Substitutions in a minibinder against proteasome subunit p27

The target was the probable 26S proteasome regulatory subunit p27 from Debaryomycetaceae.

Target sequence: MTTDFDGFAGVMRTLNLDPDKFPSYSGDFNALNYRQLAAVKSDIETQLSALFDMLTNNFAADMSTPLVTEDGFPRNDIDVVSIRLVRVRIVMLKNDLKAVLELLEEKLQQQFSGPTQSAPAPVAAPVPVEQLVPFAVVTEMADESPAKKAGLQLHDKIVYFDDINAANHNRLQAIAGHLRSRQDQEVQVLVLREGEKVRLQLVPSDNWSGNGLLGCRLVPL

Starting binder: SLLKQALSYLVLAENEKEFEKIYKKGLKELIENGASEKELEYFYFIFKEFKKYLKYIEERNSKYF

The two are predicted to dock like this:
Amino acid sequence: MTTDFDGFAGVMRTLNLDPDKFPSYSGDFNALNYRQLAAVKSDIETQLSALFDMLTNNFAADMSTPLVTEDGFPRNDIDVVSIRLVRVRIVMLKNDLKAVLELLEEKLQQQFSGPTQSAPAPVAAPVPVEQLVPFAVVTEMADESPAKKAGLQLHDKIVYFDDINAANHNRLQAIAGHLRSRQDQEVQVLVLREGEKVRLQLVPSDNWSGNGLLGCRLVPL
Amino acid sequence: SLLKQALSYLVLAENEKEFEKIYKKGLKELIENGASEKELEYFYFIFKEFKKYLKYIEERNSKYF
């Protein structure tokens, strides 16, 4: 194929489609206002619709079609490479859409004037089965941060964060809510560091020179 | 073809360590079997594209606290 040197763009050109209609989003969505975010959302939804149609109509596949045999070898009866190139773009756009939707929801919540209050819920029991299963890894650490002061280090693997574990962290969203509810209060964290268990006590705080309540970036495992 | 086989293994790699190993092995096999400069360039381009994807997924799934 004359277009196979261009990857995804090559797949588009082979199907007689304009690759410029399928842009990548490299900018910080946090810098966009509500109207700009809504426009990006609409653009992403249009692209996703077209890409899903392409999988079905041009490659006779979907996101779940097996690409390997039962023995674990790549299939030779379908175009595995092209399907993966399209699926990769779909996954990237779905993640972009999720980020845009989270920001749109956040902006709408900030517009509501009345506070919503609820009675404290009973404390749920920990889920014991996830005590030693790491669910996140530390990939960034700010200087002078609450996380660094508590002894958290780059590449630490989080096993639990109080009662948050591999089974209930909800793509790390549970941590954000927990930190806000426990601001200036001690939180117990278990990490695996070089194969050893390390118990840390963190105090989430905004009383430091950087951003965030901990000053670290976590990547889910 | 050998190129398509090498590409299939490459794009199906599950993690970055495995991805790098598959690229190096596939590249060696392609060179030893006389792959053209254009074929080697394409193999490298797909490697770079999927490496960007793996990093993108890591960045988008991460959260700053």

All structures and changes in binding described here were predicted by a computational model, and none was measured.

The first mutant changed binder valine 11 to tyrosine and phenylalanine 65 to valine. Val11 had packed on target Val81 and Arg84, while Phe65 lay among target Leu172, Ile175, Ala176, Leu179, Leu214 and Leu218. With these substitutions, predicted affinity fell sharply, and the starting design remained the reference. No reliable complex emerged. Tyrosine may have crowded one site, or valine underfilled the other.

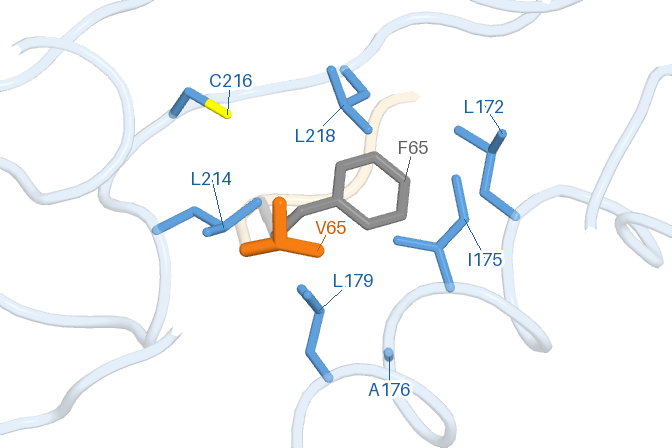
Phenylalanine 65 (gray) to valine (orange), with target residues in blue, including Leu172, Ile175, Leu179 and Leu218. In every panel, a dashed line is a polar contact in that particular model; some don't hold up in repeat predictions, and the text doesn't count them.

The second mutant changed glutamate 58 to leucine and phenylalanine 65 to methionine. Glu58 had rested on target Val219, and Phe65 in its nonpolar pocket. The pair registered as probably neutral for affinity and was not kept. Leu58 made no lasting contact, but Met65 retained most of the pocket, losing target Leu172. A flexible, hydrophobic side chain could apparently stand in for the ring.

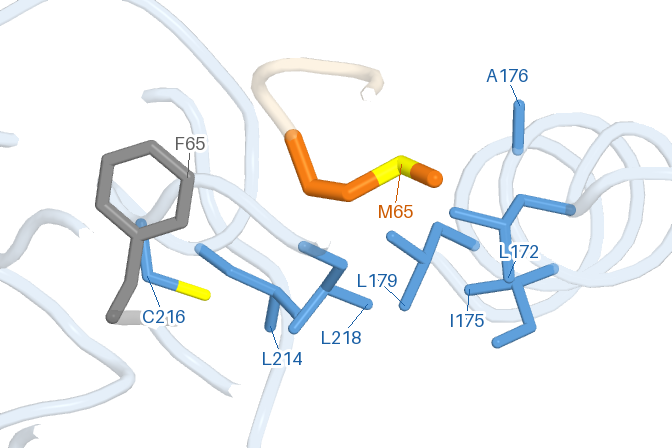
Phenylalanine 65 to methionine, among target Ile175, Leu179, Leu214 and Leu218.

Next came phenylalanine 47 to tyrosine and tyrosine 53 to tryptophan. Phe47 had no steady contact, whereas Tyr53 packed on target Val88, Val91 and Met92. The substitutions seemed to enhance predicted affinity, and this mutant became the reference. Tyr47 stayed off the target, and Trp53 kept the same partners, although binder Tyr56 and Arg60 lost their bonds to target Asp96. The larger ring may have covered the nonpolar patch better, but it was not tested alone.

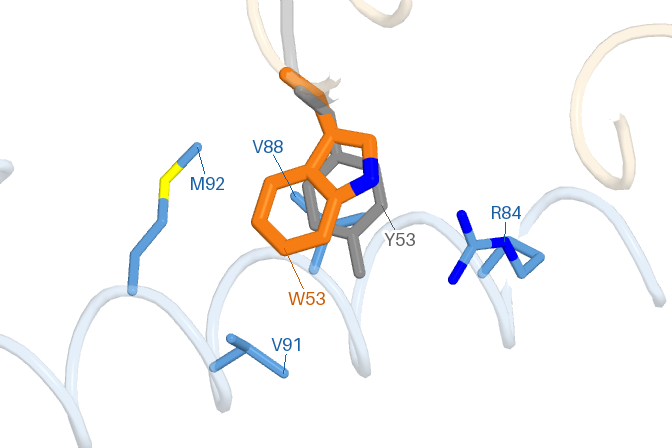
Tyrosine 53 to tryptophan, beside target Val88, Val91 and Met92.

The fourth mutant combined serine 8 to asparagine, phenylalanine 50 to methionine and lysine 63 to tyrosine. On the target, Ser8 had touched Pro74, Phe50 had covered Arg84, Leu85 and Val88, and Lys63 had packed on Leu172. With all three, affinity was expected to decrease, so the reference stood. Asn8 added target Val80 and Tyr63 added Pro220, but Met50 held only Leu85. Losing the broad aromatic face at position 50 was a plausible cause.

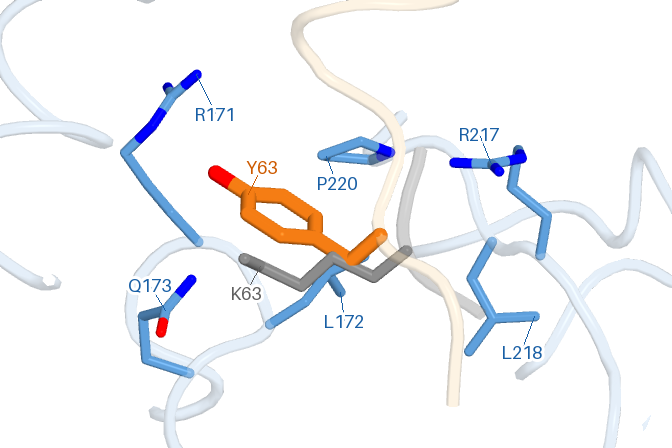
Lysine 63 to tyrosine, near target Leu172, Leu218 and Pro220.

Isoleucine 46 to valine was then paired with tryptophan 53 to lysine. Ile46 had only grazed target Gly7, while Trp53 covered the patch around target Val88. The prediction flagged a large affinity loss, and the mutant was dropped. The model could not place the binder with confidence. A charged lysine would suit that nonpolar patch poorly, though Val46 may have contributed.

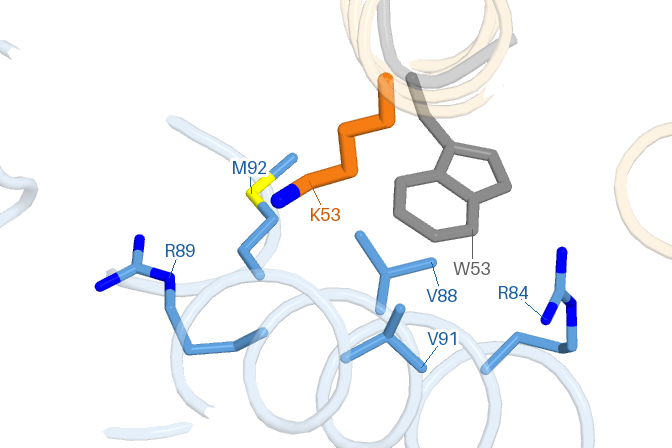
Tryptophan 53 to lysine, near target Val88, Val91 and Met92.

The sixth mutant joined serine 8 to tyrosine with isoleucine 46 to valine, replacing side chains that met target Pro74 and, faintly, Gly7. This pair seemed to diminish predicted affinity greatly and was set aside. Again no dependable pose formed. Tyrosine may have been too bulky, but Val46 had now appeared in two such failures and could have loosened the binder's own packing.

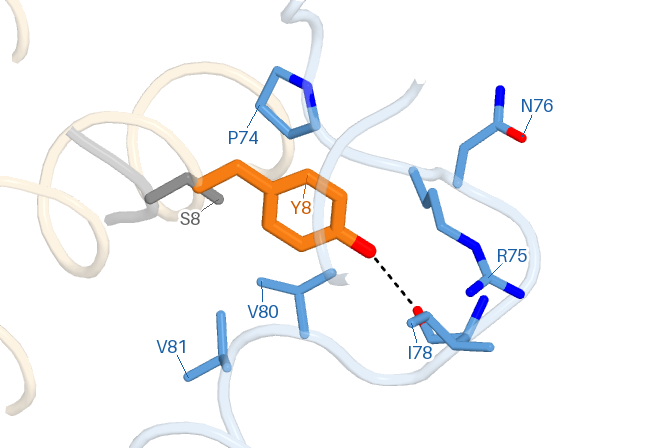
Serine 8 to tyrosine, near target Pro74, Val80 and Val81.

The seventh changed valine 11 to tryptophan and phenylalanine 65 to tryptophan. Val11 had sat against target Val81 and Arg84, and Phe65 in the pocket lined by target Ile175 and Leu218. With both replaced, computed affinity dropped steeply, leaving the reference in place. No credible binding arrangement was found. Either site may have lacked room for so large a ring.

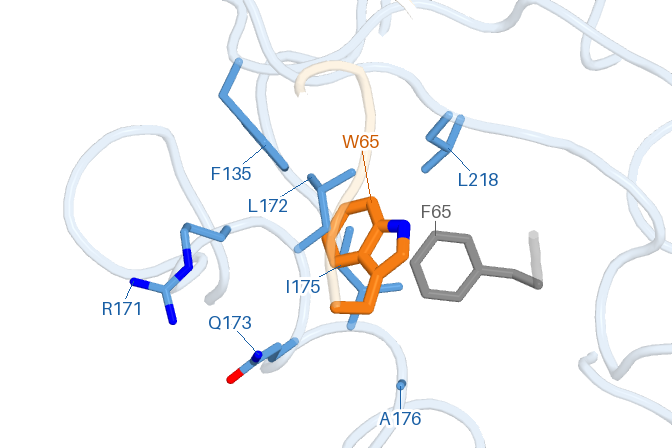
Phenylalanine 65 to tryptophan, near target Leu172, Ile175, Ala176 and Leu218.

The eighth mutant carried serine 8 to asparagine, glutamate 16 to arginine and lysine 38 to glutamate. Of the old residues, only Ser8 had a steady target partner, Pro74. The model signalled an affinity gain, and all three substitutions entered the reference. Asn8 reached target Val80 as well, while Arg16 and Glu38 stayed clear of the interface. Modest extra packing may have helped, as may the rearranged charges. Asn8 had also been in the fourth mutant, so it guaranteed no gain.

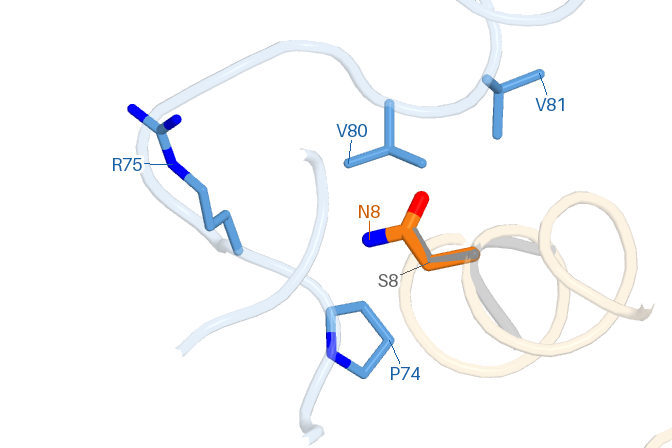
Serine 8 to asparagine, beside target Pro74 and Val80.

Then came asparagine 8 to tyrosine, asparagine 61 to glutamate and phenylalanine 65 to tryptophan. Asn8 had packed on target Pro74 and Val80, Asn61 had brushed target Leu172 and Pro220, and Phe65 had occupied its pocket. Together they seemed to weaken predicted binding severely, and none was kept. Tyr8 added packing and hydrogen bonds, and Trp65 retained the pocket's side chains, but Glu61 lost contact and binder Lys63 left target Leu172. These contacts hardly explained so large a loss, although Tyr8 and Trp65 had each appeared in a poor mutant before.

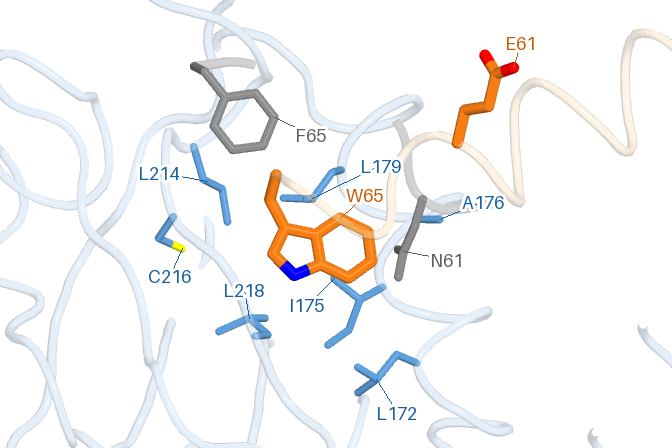
Phenylalanine 65 to tryptophan and asparagine 61 to glutamate, with target Leu172, Ile175, Leu179 and Leu218.

The tenth mutant changed tryptophan 53 to tyrosine and lysine 63 to tyrosine. Trp53 had lain on target Val88, Val91 and Met92, and Lys63 on target Leu172. With this pair, affinity was predicted to fall far below that of the reference, which was retained. The binder shifted its pose. Tyr53 kept the same partners, and Tyr63 gained target Pro220 and a hydrogen bond to the Arg171 backbone. The smaller ring at position 53 may have cost more than those contacts supplied.

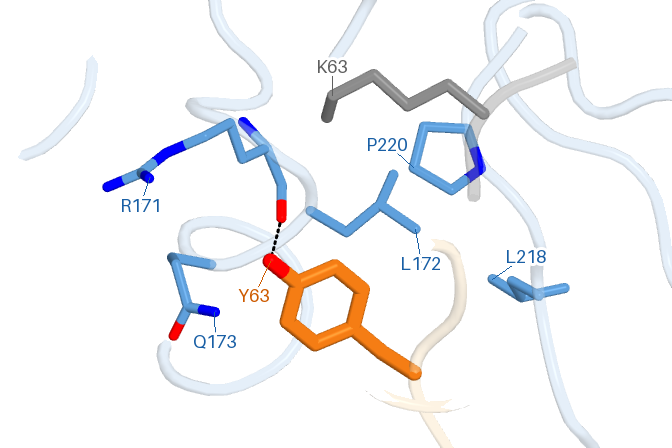
Lysine 63 to tyrosine, beside target Arg171, Leu172 and Pro220.

The next mutant combined leucine 7 to valine, glutamate 38 to methionine and tyrosine 42 to isoleucine. Leu7 had just skimmed target Val81, and the others had no stable contact. The calculation flagged a major affinity loss, so the reference was unchanged. Val7 packed on target Val81, while Met38 and Ile42 stayed off the target. The contacts offered no explanation. Valine and isoleucine branch close to the backbone and may have destabilized the binder's helices.

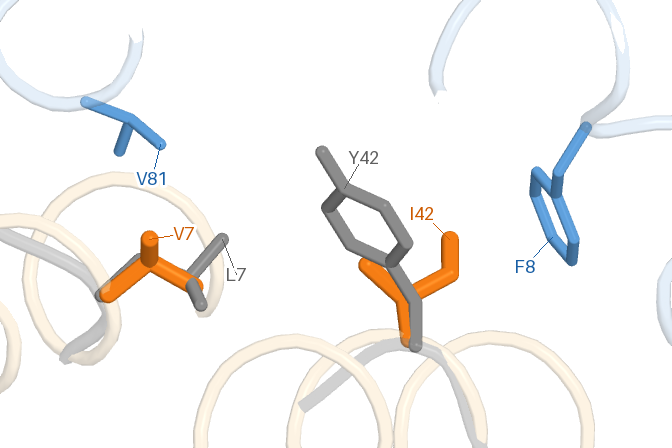
Tyrosine 42 to isoleucine and leucine 7 to valine, with target Phe8 and Val81.

The twelfth changed glutamate 14 to valine and tyrosine 56 to arginine. Glu14 sat in a loop without a regular partner, whereas Tyr56 packed on target Met92 and hydrogen-bonded to Asn95. The substitutions seemed to reduce modelled affinity drastically and were discarded. The binder's position became uncertain. Arginine may have replaced the ring poorly against methionine, or valine may have disturbed the loop.

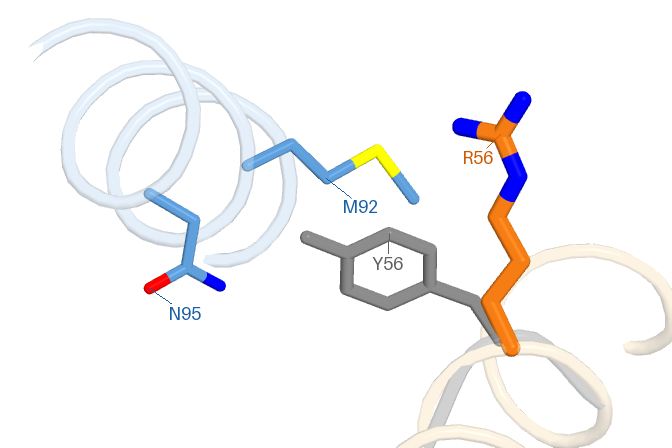
Tyrosine 56 to arginine, near target Met92 and Asn95.

Phenylalanine 45 to lysine was then tried with lysine 63 to tyrosine. Phe45 had packed on target Gly7, and Lys63 on target Leu172. With these substitutions, affinity was expected to increase, and the mutant became the reference. Lys45 lightly touched target Asp6, Tyr63 added Pro220, and binder Glu49 gained packing on target Phe5 and hydrogen bonds to the Asp6 and Gly7 backbone. Since Tyr63 had twice accompanied losses, the likelier explanation was that lysine suited the target's acidic N-terminal segment and let it settle against Glu49.

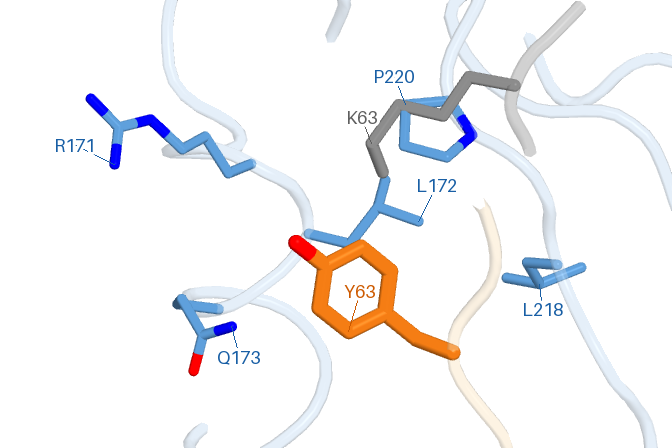
Lysine 63 to tyrosine, with target Leu172, Leu218 and Pro220.

The fourteenth mutant changed tryptophan 53 to phenylalanine and tyrosine 64 to alanine. Trp53 had covered the patch around target Val88. Tyr64 had packed on target Asn211, Gly215, Cys216 and Arg217 and hydrogen-bonded to the Asn211 backbone. The prediction flagged a steep affinity loss, and the reference held. Phe53 kept its partners, but Ala64 retained only target Arg217, and binder Glu49 lost its recent contacts. Stripping the ring from position 64 was probably costly, and shrinking Trp53 may have added to the damage.

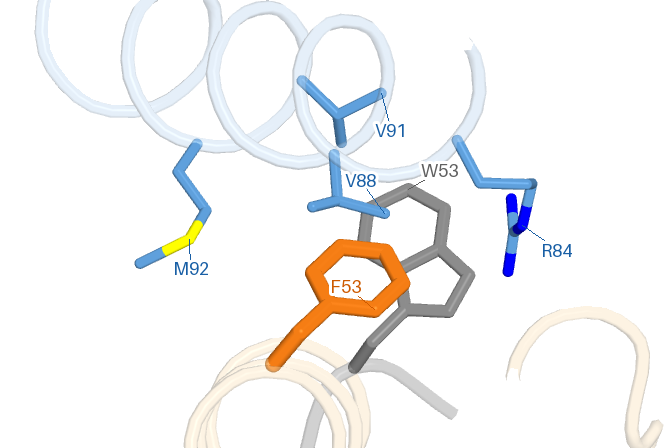
Tryptophan 53 to phenylalanine, beside target Val88, Val91 and Met92.

Next came tyrosine 9 to phenylalanine, glutamate 49 to aspartate and tyrosine 63 to lysine. Tyr9 had touched target Pro74, Glu49 had met target Leu85 and the segment from Phe5 to Phe8, and Tyr63 had rested on target Leu172 and Pro220. The three seemed to enhance predicted affinity and were carried forward. Phe9 added target Phe73, and Lys63 traded Pro220 for Gln173. Asp49 kept hydrogen bonds to the target's Asp6 and Gly7 backbone despite nearing Asp6's like charge, and binder Trp53 gained target Phe5. Better aromatic packing may have outweighed the repulsion, though no substitution was isolated.

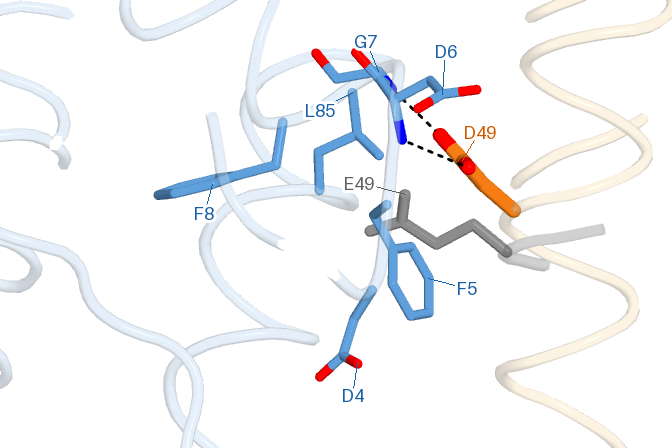
Glutamate 49 to aspartate, near target Phe5, Asp6 and Gly7.

The sixteenth mutant changed leucine 12 to isoleucine, aspartate 49 to glutamate and asparagine 61 to serine. Leu12 had packed among target Leu67, Pro74, Val80 and Arg84, Asp49 against target residues 5 to 7, and Asn61 on target Pro220. With these changes, computed affinity decreased greatly, and the reference stayed. Ile12 reached only target Val68 and Pro74, Glu49 left Phe5, and Ser61 scarcely met Pro220. Because Glu49 had served in earlier references, isoleucine's different branching was a reasonable suspect.

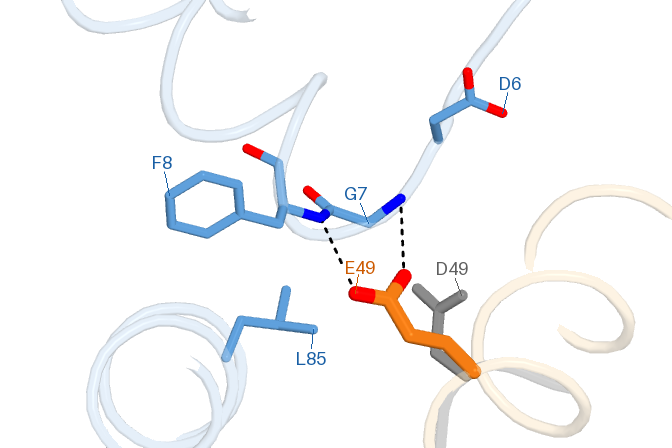
Aspartate 49 to glutamate, near target Gly7, Phe8 and Leu85.

The best design was therefore the fifteenth mutant, predicted to bind far better than the start, with a confidently modelled interface. It differed from the start by Asn8, Phe9, Arg16, Glu38, Lys45, Tyr47, Asp49 and Trp53.

Final binder: SLLKQALNFLVLAENRKEFEKIYKKGLKELIENGASEEELEYFYKIYKDFKKWLKYIEERNSKYF

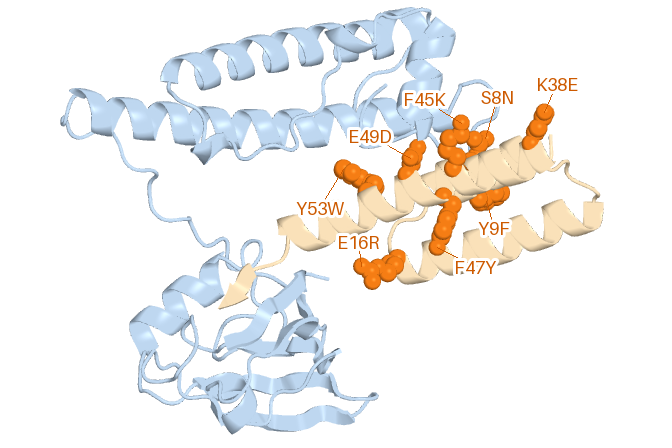
The final complex, with the target pale blue, the binder pale orange and the side chains that differ from the start as orange spheres.

For this target, the predictions favored well-fitted hydrophobic side chains in three regions. In the binder's first helix, Val11 and Leu12 met the surface around target Val80, Val81 and Arg84, with Asn8 and Phe9 beside Pro74. In its third helix, aromatic Phe50, Trp53 and Tyr56 covered the target from Arg84 to Asn95, while polar Lys45, Asp49 and Lys52 engaged the target's N-terminal segment. The binder's closing strand paired its backbone with the target's, supported by a tyrosine at 64 and a phenylalanine, or possibly methionine, at 65. Position 63 accepted lysine or tyrosine.

The predictions disfavored mutants with large rings at binder positions 8 or 11, valine or tryptophan at 65, positive charges at 53 or 56, smaller side chains at 50, 53 or 64, or isoleucine at 12. They also argued for care with helix residues such as Leu7, Tyr42 and Ile46, which had little target contact. Every substitution was tested alongside others, so these preferences remained inferences.